Mutations in a nanobody modelled against FosB

Target, the bacterial metallothiol transferase FosB: MTIELDHTIVPSRSQVKSAKLLAELLGVSWAEKSVGPFSPVYINSGLTLDFQETDEEFPIYHVCFRVTEDEFDTILDRIKAAGIKYRSTLRGRMDMQINTAFGGRMIYWNEPDGHQWEMLTVSYARQES

Starting binder, a nanobody (VHH): QVQLVESGGGLVQAGGSLRLSCAASGLTFSTYVMGWFRQAPGKEREFVAAILTNGRTGYADSVKGRFTISRDNSKNTQYLQMNSLKPEDTAVYYCAADKDFPGLSADDYEYWGQGTQVTVSS

Structure prediction before any mutation:
Amino acid sequence: MTIELDHTIVPSRSQVKSAKLLAELLGVSWAEKSVGPFSPVYINSGLTLDFQETDEEFPIYHVCFRVTEDEFDTILDRIKAAGIKYRSTLRGRMDMQINTAFGGRMIYWNEPDGHQWEMLTVSYARQES
Amino acid sequence: QVQLVESGGGLVQAGGSLRLSCAASGLTFSTYVMGWFRQAPGKEREFVAAILTNGRTGYADSVKGRFTISRDNSKNTQYLQMNSLKPEDTAVYYCAADKDFPGLSADDYEYWGQGTQVTVSS
């Protein structure tokens, strides 16, 4: 299988602010403008999140980033330094705790438009082969 | 109508074992995330274990290595094998079910059983 998700669009009230914030937390490159009307965040060599500013209503997105243990530490430090509250469950209170129940480490936080970001070091989405 | 019915609770000495069962009716639980919570007197309901639709399991730190959650989709039943029981495990144990994402909060689960008492004596 060689199909890859190349890019997807994330709606935002302020695409530059949204893209910059996520890129700075993850430690990845971004731009105010590139192809089309978007502010891209370059997640890795193969995936781009294109933030698109809109005044229309949009659904809340949930995106999970799988990261290494070292990346988890660095990103969590940045989240804390930014004063962003985080939580150990998808819909729970901001308990400022790391979820270790499913192996590895996992947290959730929200960005200013309410989208739900998640990072984890061990995926629970698939069975182990 | 979905119903969850727990069984297998009882009195056991510290170091002993119990196996709890939760039988689901009203739908096939293979499409549900199943979980166990417990509530000791004077405390809030706390997460114990969960098993996802894909078979991944998760545990509270306090029970890792001692408790094992499993499911038998052919019987619409989930189980909690509790080994090396401690007095601190004394609580009412609740079966829970939800068809969405895995959660550690009681608020993440839509359906609940009535509970089964587990008492661990020293």

The site lay mainly on FosB loops spanning Ser88 to Asp95, Asn99 to Phe102 and Ser123 to Glu128. Residues are numbered sequentially along each chain, without an antibody numbering scheme. All structures and outcomes here were predicted, and no binding measurements contributed.

In the starting model, CDR2 of the binder lay against target Phe102 and Tyr124 and formed several hydrogen bonds to the target backbone. CDR3 extended across the Thr89 to Arg91 region, and framework residues Asp61 and Lys64 hydrogen-bonded to target Thr100. Each design was made from and compared with the baseline, meaning the best design up to that point.

(1) T57S/G58L changed two adjacent CDR2 residues, each of which had only grazed target Ala101 and Phe102. The design was far inferior by the score, and the starting sequence remained the baseline. It could not be placed on FosB with confidence. Leucine may have been too large for the space around glycine, although the two mutations were not separated.

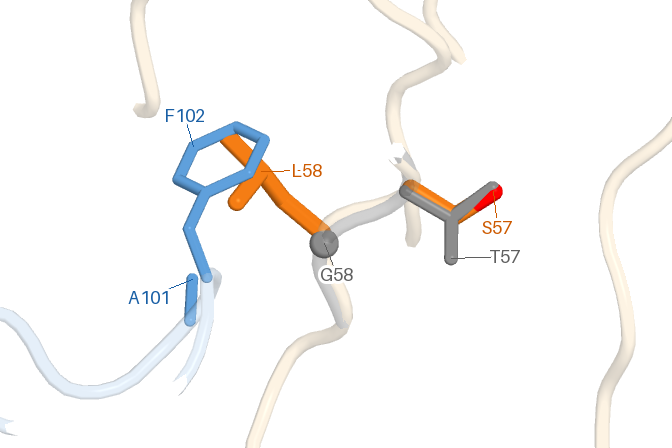
T57S/G58L laid onto the baseline pose near target Ala101 and Phe102, with old side chains in gray, new ones in orange and target residues in blue. Only one of the repeated predictions is pictured each time, with dashes for its possible hydrogen bonds; the text follows the consensus of the predictions, so the two can differ.

(2) L104I replaced a CDR3 leucine that had packed against target Thr89, Asn99 and Ala101. This design was superior by the score and became the baseline. Ile104 kept only the Asn99 contact, while binder Asp108 gained a hydrogen bond to target Thr89. Isoleucine branches closer to the backbone than leucine, so it may have seated the loop differently while remaining hydrophobic.

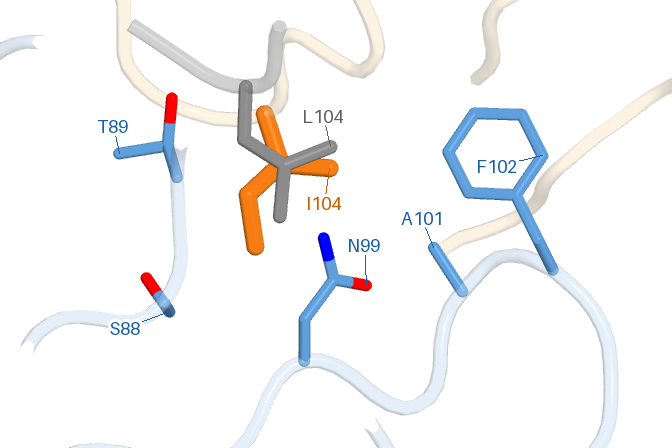
L104I with target Ser88, Thr89, Asn99, Ala101 and Phe102.

(3) Y59F removed the hydroxyl from a CDR2 tyrosine whose backbone had hydrogen-bonded to that of target Ala101. The score was essentially unchanged, and the mutation was not retained. Phe59 made the same bond, as expected for an interaction that did not involve the side chain.

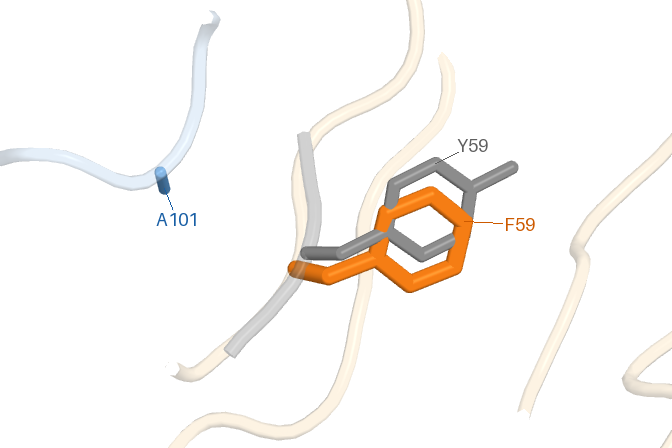
Y59F beside target Ala101.

(4) S105R/D107E lengthened two CDR3 side chains. Ser105 had brushed target Thr89, and Asp107 had made no persistent target contact. By the score, the pair was superior, and both were carried forward. Arg105 formed a salt bridge with target Asp95, packed against and hydrogen-bonded to Thr89, and bonded to the backbone of Arg91 and Arg93. It also came close to the like charge of target Arg93, which in turn formed a salt bridge with binder Glu107. The longer side chains probably brought complementary charges within reach of this loop, but their separate contributions were unknown.

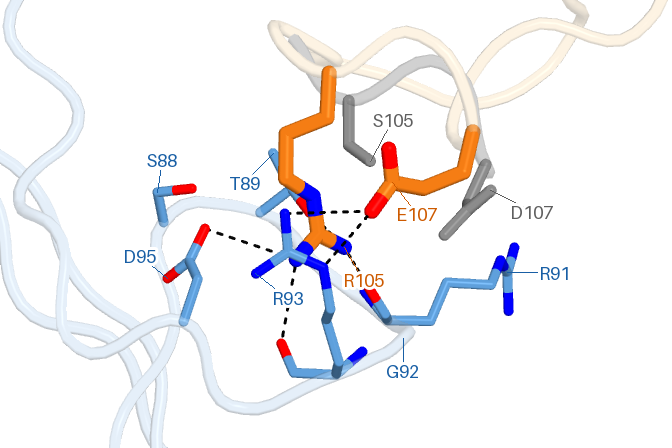
S105R/D107E with target Thr89, Arg91, Arg93, Asp95 and neighbouring residues.

(5) T31D/V33T/F101Y altered two CDR1 residues with no lasting target contact, together with CDR3 Phe101, which in the baseline rested against target Tyr124. The result was comparable by the score, so the baseline stood. Asp31 and Thr33 stayed clear of the interface, and Tyr101 preserved the aromatic contact, consistent with the lack of change.

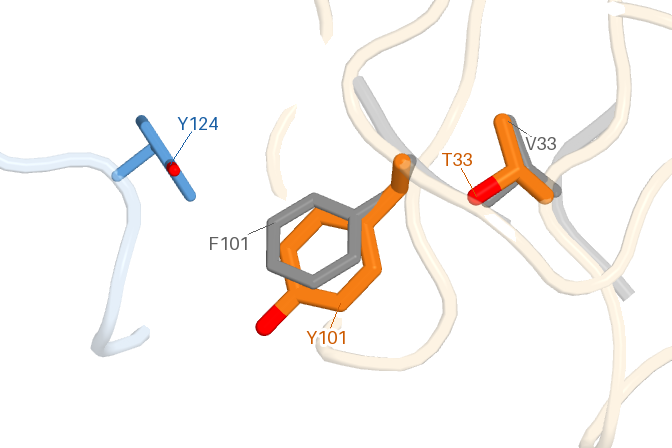
F101Y and V33T with target Tyr124.

(6) G58R/D100E/F101E combined one CDR2 mutation with two in CDR3. Gly58 had lightly touched target Ala101 and Phe102, Asp100 had formed a salt bridge with target Arg91, and Phe101 had packed against target Tyr124. The score placed this design far below the baseline, and it was discarded. No reliable pose emerged. As in design 1, a large residue had replaced Gly58, though exchanging an aromatic ring for a charge at binder position 101 could also have contributed.

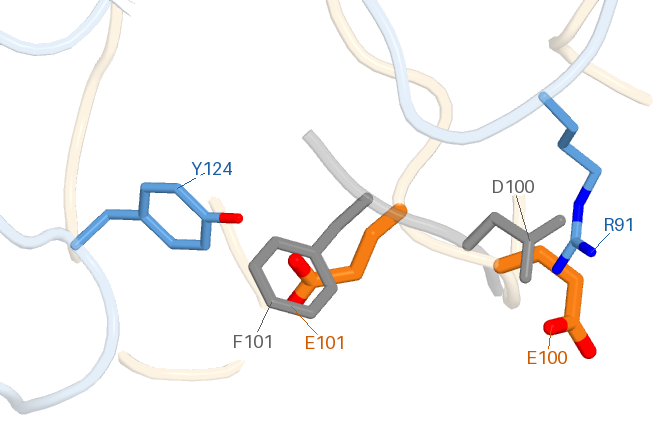
F101E and D100E laid onto the baseline pose, with target Arg91 and Tyr124.

(7) L52Y/G58R enlarged two CDR2 residues. Leu52 had packed against target Phe102 and Tyr124, whereas Gly58 had made only marginal contact with Ala101 and Phe102. This combination was far inferior by the score and was not kept. Its position on the target was uncertain. Either mutation could have crowded the area around target Phe102.

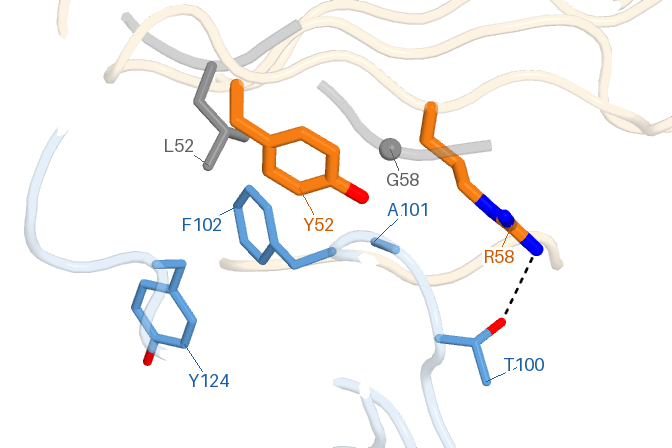
L52Y/G58R with target Thr100, Ala101, Phe102 and Tyr124.

(8) G103N added a polar side chain to a CDR3 glycine that had skimmed target Thr89. The design was level with the baseline by the score and was set aside. Asn103 touched Thr89 just as lightly, suggesting that this position had room for a side chain but offered it no strong partner.

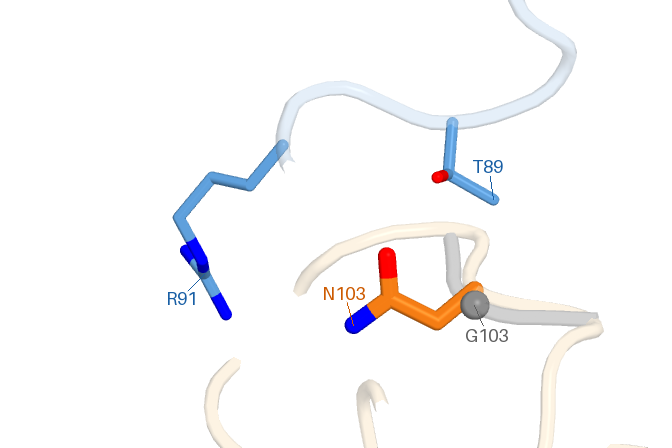
G103N near target Thr89 and Arg91.

(9) T57V/G58P/Y59F changed three consecutive CDR2 residues. The first two had sat at the edge of contact with target Ala101 and Phe102, and the third had made the backbone bond to Ala101. By the score, the design was greatly inferior, leaving the baseline in place. The prediction yielded no dependable complex. Y59F had been neutral alone, so suspicion fell on the other two mutations, particularly proline, which restricts the backbone far more than glycine.

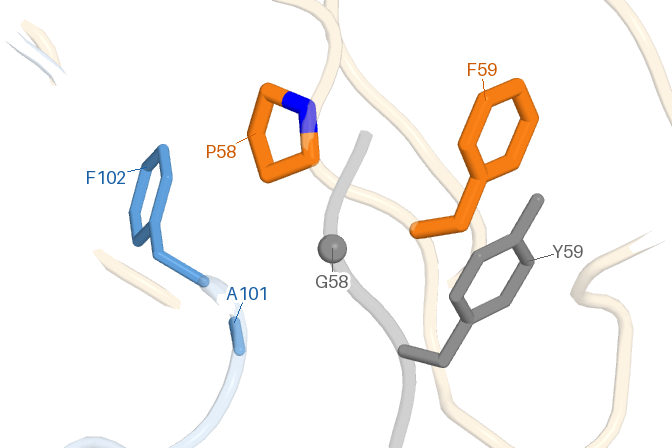
G58P and Y59F with target Ala101 and Phe102.

(10) D100Q removed the charge of the CDR3 aspartate that had paired with target Arg91. The score showed no appreciable difference, and Asp100 was kept. Gln100 packed against Arg91 without a salt bridge, which implied that this particular charge pair was dispensable.

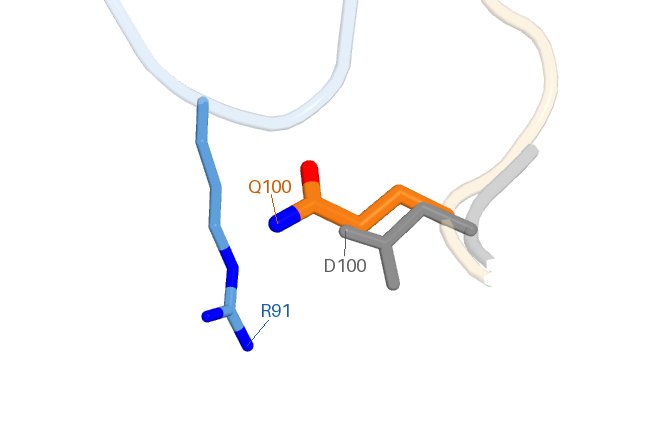
D100Q beside target Arg91.

(11) G58E changed only the CDR2 glycine that had lain in slight contact with target Ala101 and Phe102. It was far inferior by the score and was rejected. Again no trustworthy pose was found, showing that a mutation here could suffice to disrupt the modelled complex. Every design with leucine, arginine, proline or glutamate at this position had fared alike, pointing to a lack of space or a need for glycine's backbone freedom, regardless of charge.

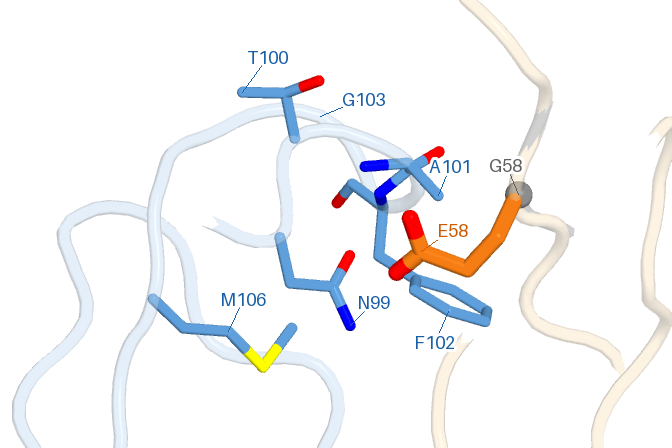
G58E laid onto the baseline pose, with target Asn99 to Gly103 and Met106.

(12) L52I/D100H/I104T altered three contacting residues. Leu52 had rested on target Phe102 and Tyr124, Asp100 had paired with target Arg91, and Ile104 had packed against target Asn99. The outcome was much inferior by the score, and none was adopted. Ile52 kept both aromatic partners, and His100 packed against and hydrogen-bonded to Arg91, but Thr104 only grazed its surroundings. Binder Pro102 lost its contact with target Met106, and Arg105 lost hydrogen bonds to target Thr89 and Arg91, although binder Asp98 and Asp108 gained interactions with Arg91. The smaller, more polar threonine may have loosened CDR3, but its effect was not isolated.

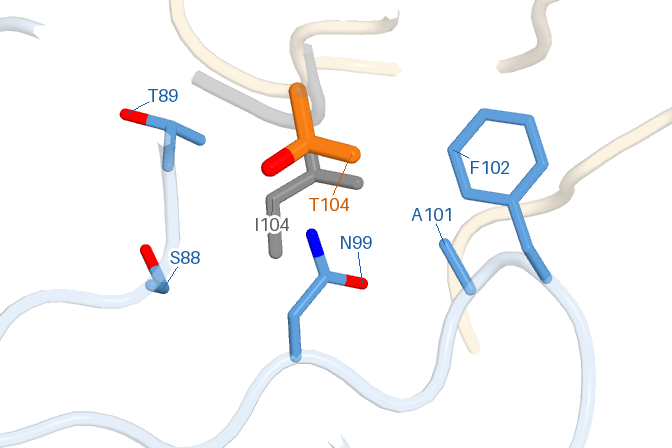
I104T with target Ser88, Thr89, Asn99, Ala101 and Phe102.

(13) V33T/F101Y/G103N brought together mutations from designs 5 and 8. Val33 had lacked a stable target contact, Phe101 had packed against target Tyr124, and Gly103 had brushed target Thr89. The combination proved superior by the score and became the baseline. Neither Thr33 nor Tyr101 made steady contact, and Asn103 remained peripheral. Binder Arg105 gave up its hydrogen bonds to target Thr89, Arg91 and Arg93 and gained packing against Arg93 and Asp95. These contacts did not explain the improvement, which may have reflected a joint effect on loop shape.

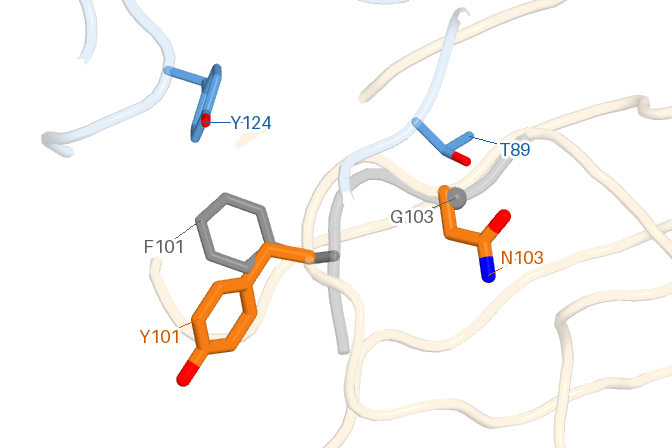
F101Y and G103N with target Thr89 and Tyr124.

(14) D100Y/P102N changed two CDR3 residues. Asp100 had by now packed against target Arg91, while Pro102 had nestled against target Phe102, Met106 and Tyr124 and made a backbone hydrogen bond to Asn99. The design was far inferior by the score and was dropped. Tyr100 still lay against Arg91. Asn102 kept the backbone bond, packed against target Phe102, Met106 and Tyr108, and hydrogen-bonded to Tyr108 and Tyr124. The added bonds may not have compensated for losing a rigid, nonpolar ring in a largely hydrophobic patch, although Tyr100 could also have been responsible.

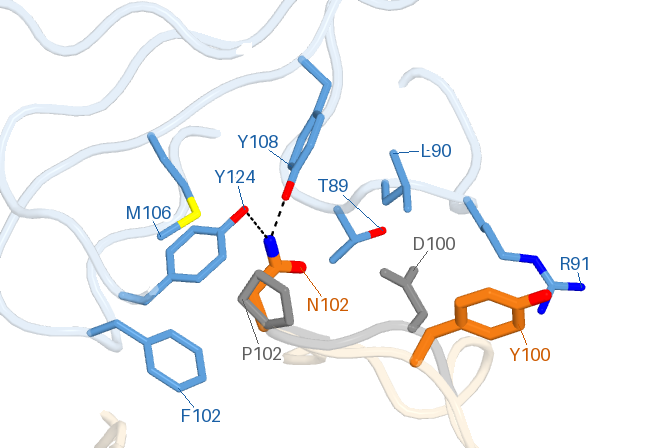
P102N and D100Y with target Arg91, Phe102, Met106, Tyr108, Tyr124 and nearby residues.

(15) L52F put an aromatic ring in place of the CDR2 leucine that had packed against target Phe102 and Tyr124. By the score, it was far inferior, and Leu52 was retained. Phe52 contacted the same two residues, but binder Arg56 lost its hydrogen bond to the backbone of target Arg126, while Arg105 regained backbone bonds to target Arg91 and Arg93. The larger ring may have displaced CDR2, though the contacts accounted poorly for so large a decline.

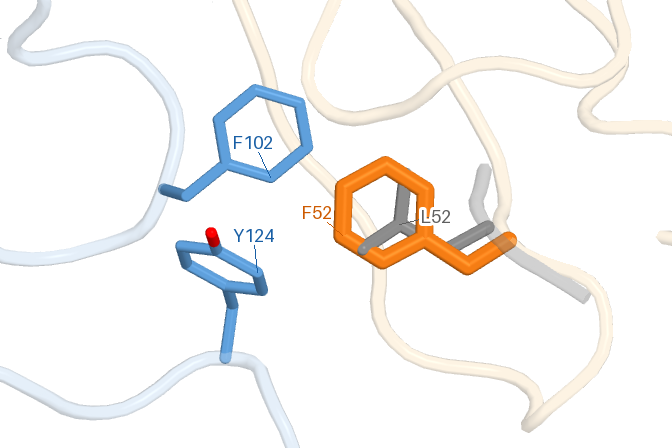
L52F with target Phe102 and Tyr124.

Design 13 was the best overall. It carried V33T/F101Y/G103N/L104I/S105R/D107E, was far superior to the starting nanobody by the score, and had a confidently predicted interface.

Final sequence: QVQLVESGGGLVQAGGSLRLSCAASGLTFSTYTMGWFRQAPGKEREFVAAILTNGRTGYADSVKGRFTISRDNSKNTQYLQMNSLKPEDTAVYYCAADKDYPNIRAEDYEYWGQGTQVTVSS

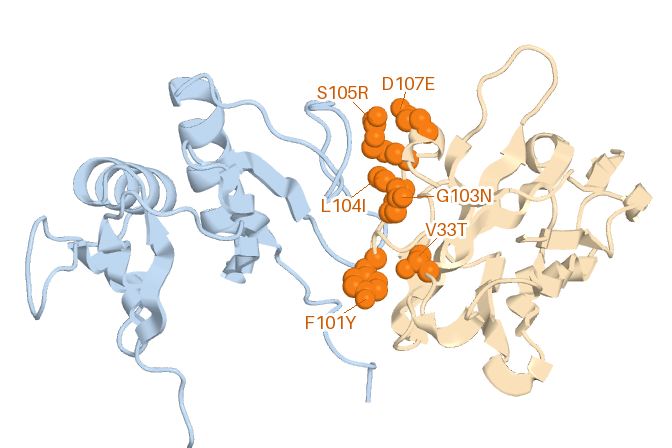
The final complex, with the target in pale blue, the binder in pale orange and the side chains that differ from the start as orange spheres.

Against FosB, the predictions favored compact nonpolar side chains on the patch formed by target Phe102, Met106 and Tyr124, supplied by binder Leu52 and Pro102, along with Ile104 against target Asn99. The binder needed glycine at position 58, of the residues tried. Binder Asn54, Arg56, Tyr59 and Lys64 hydrogen-bonded to the target backbone, and Arg56 also paired with target Glu128. Along the target's charged loop, the models favored long, complementary side chains, with binder Arg105 meeting Asp95 and Glu107 meeting Arg93. These were supported by binder Asp98 on target Arg91 and Asp108 on target Thr89. The hydroxyl at binder position 59 and the charge at 100 appeared optional. The predictions argued against replacing Gly58 or placing an aromatic ring at binder position 52 and, less certainly, against polar residues at binder positions 102 and 104.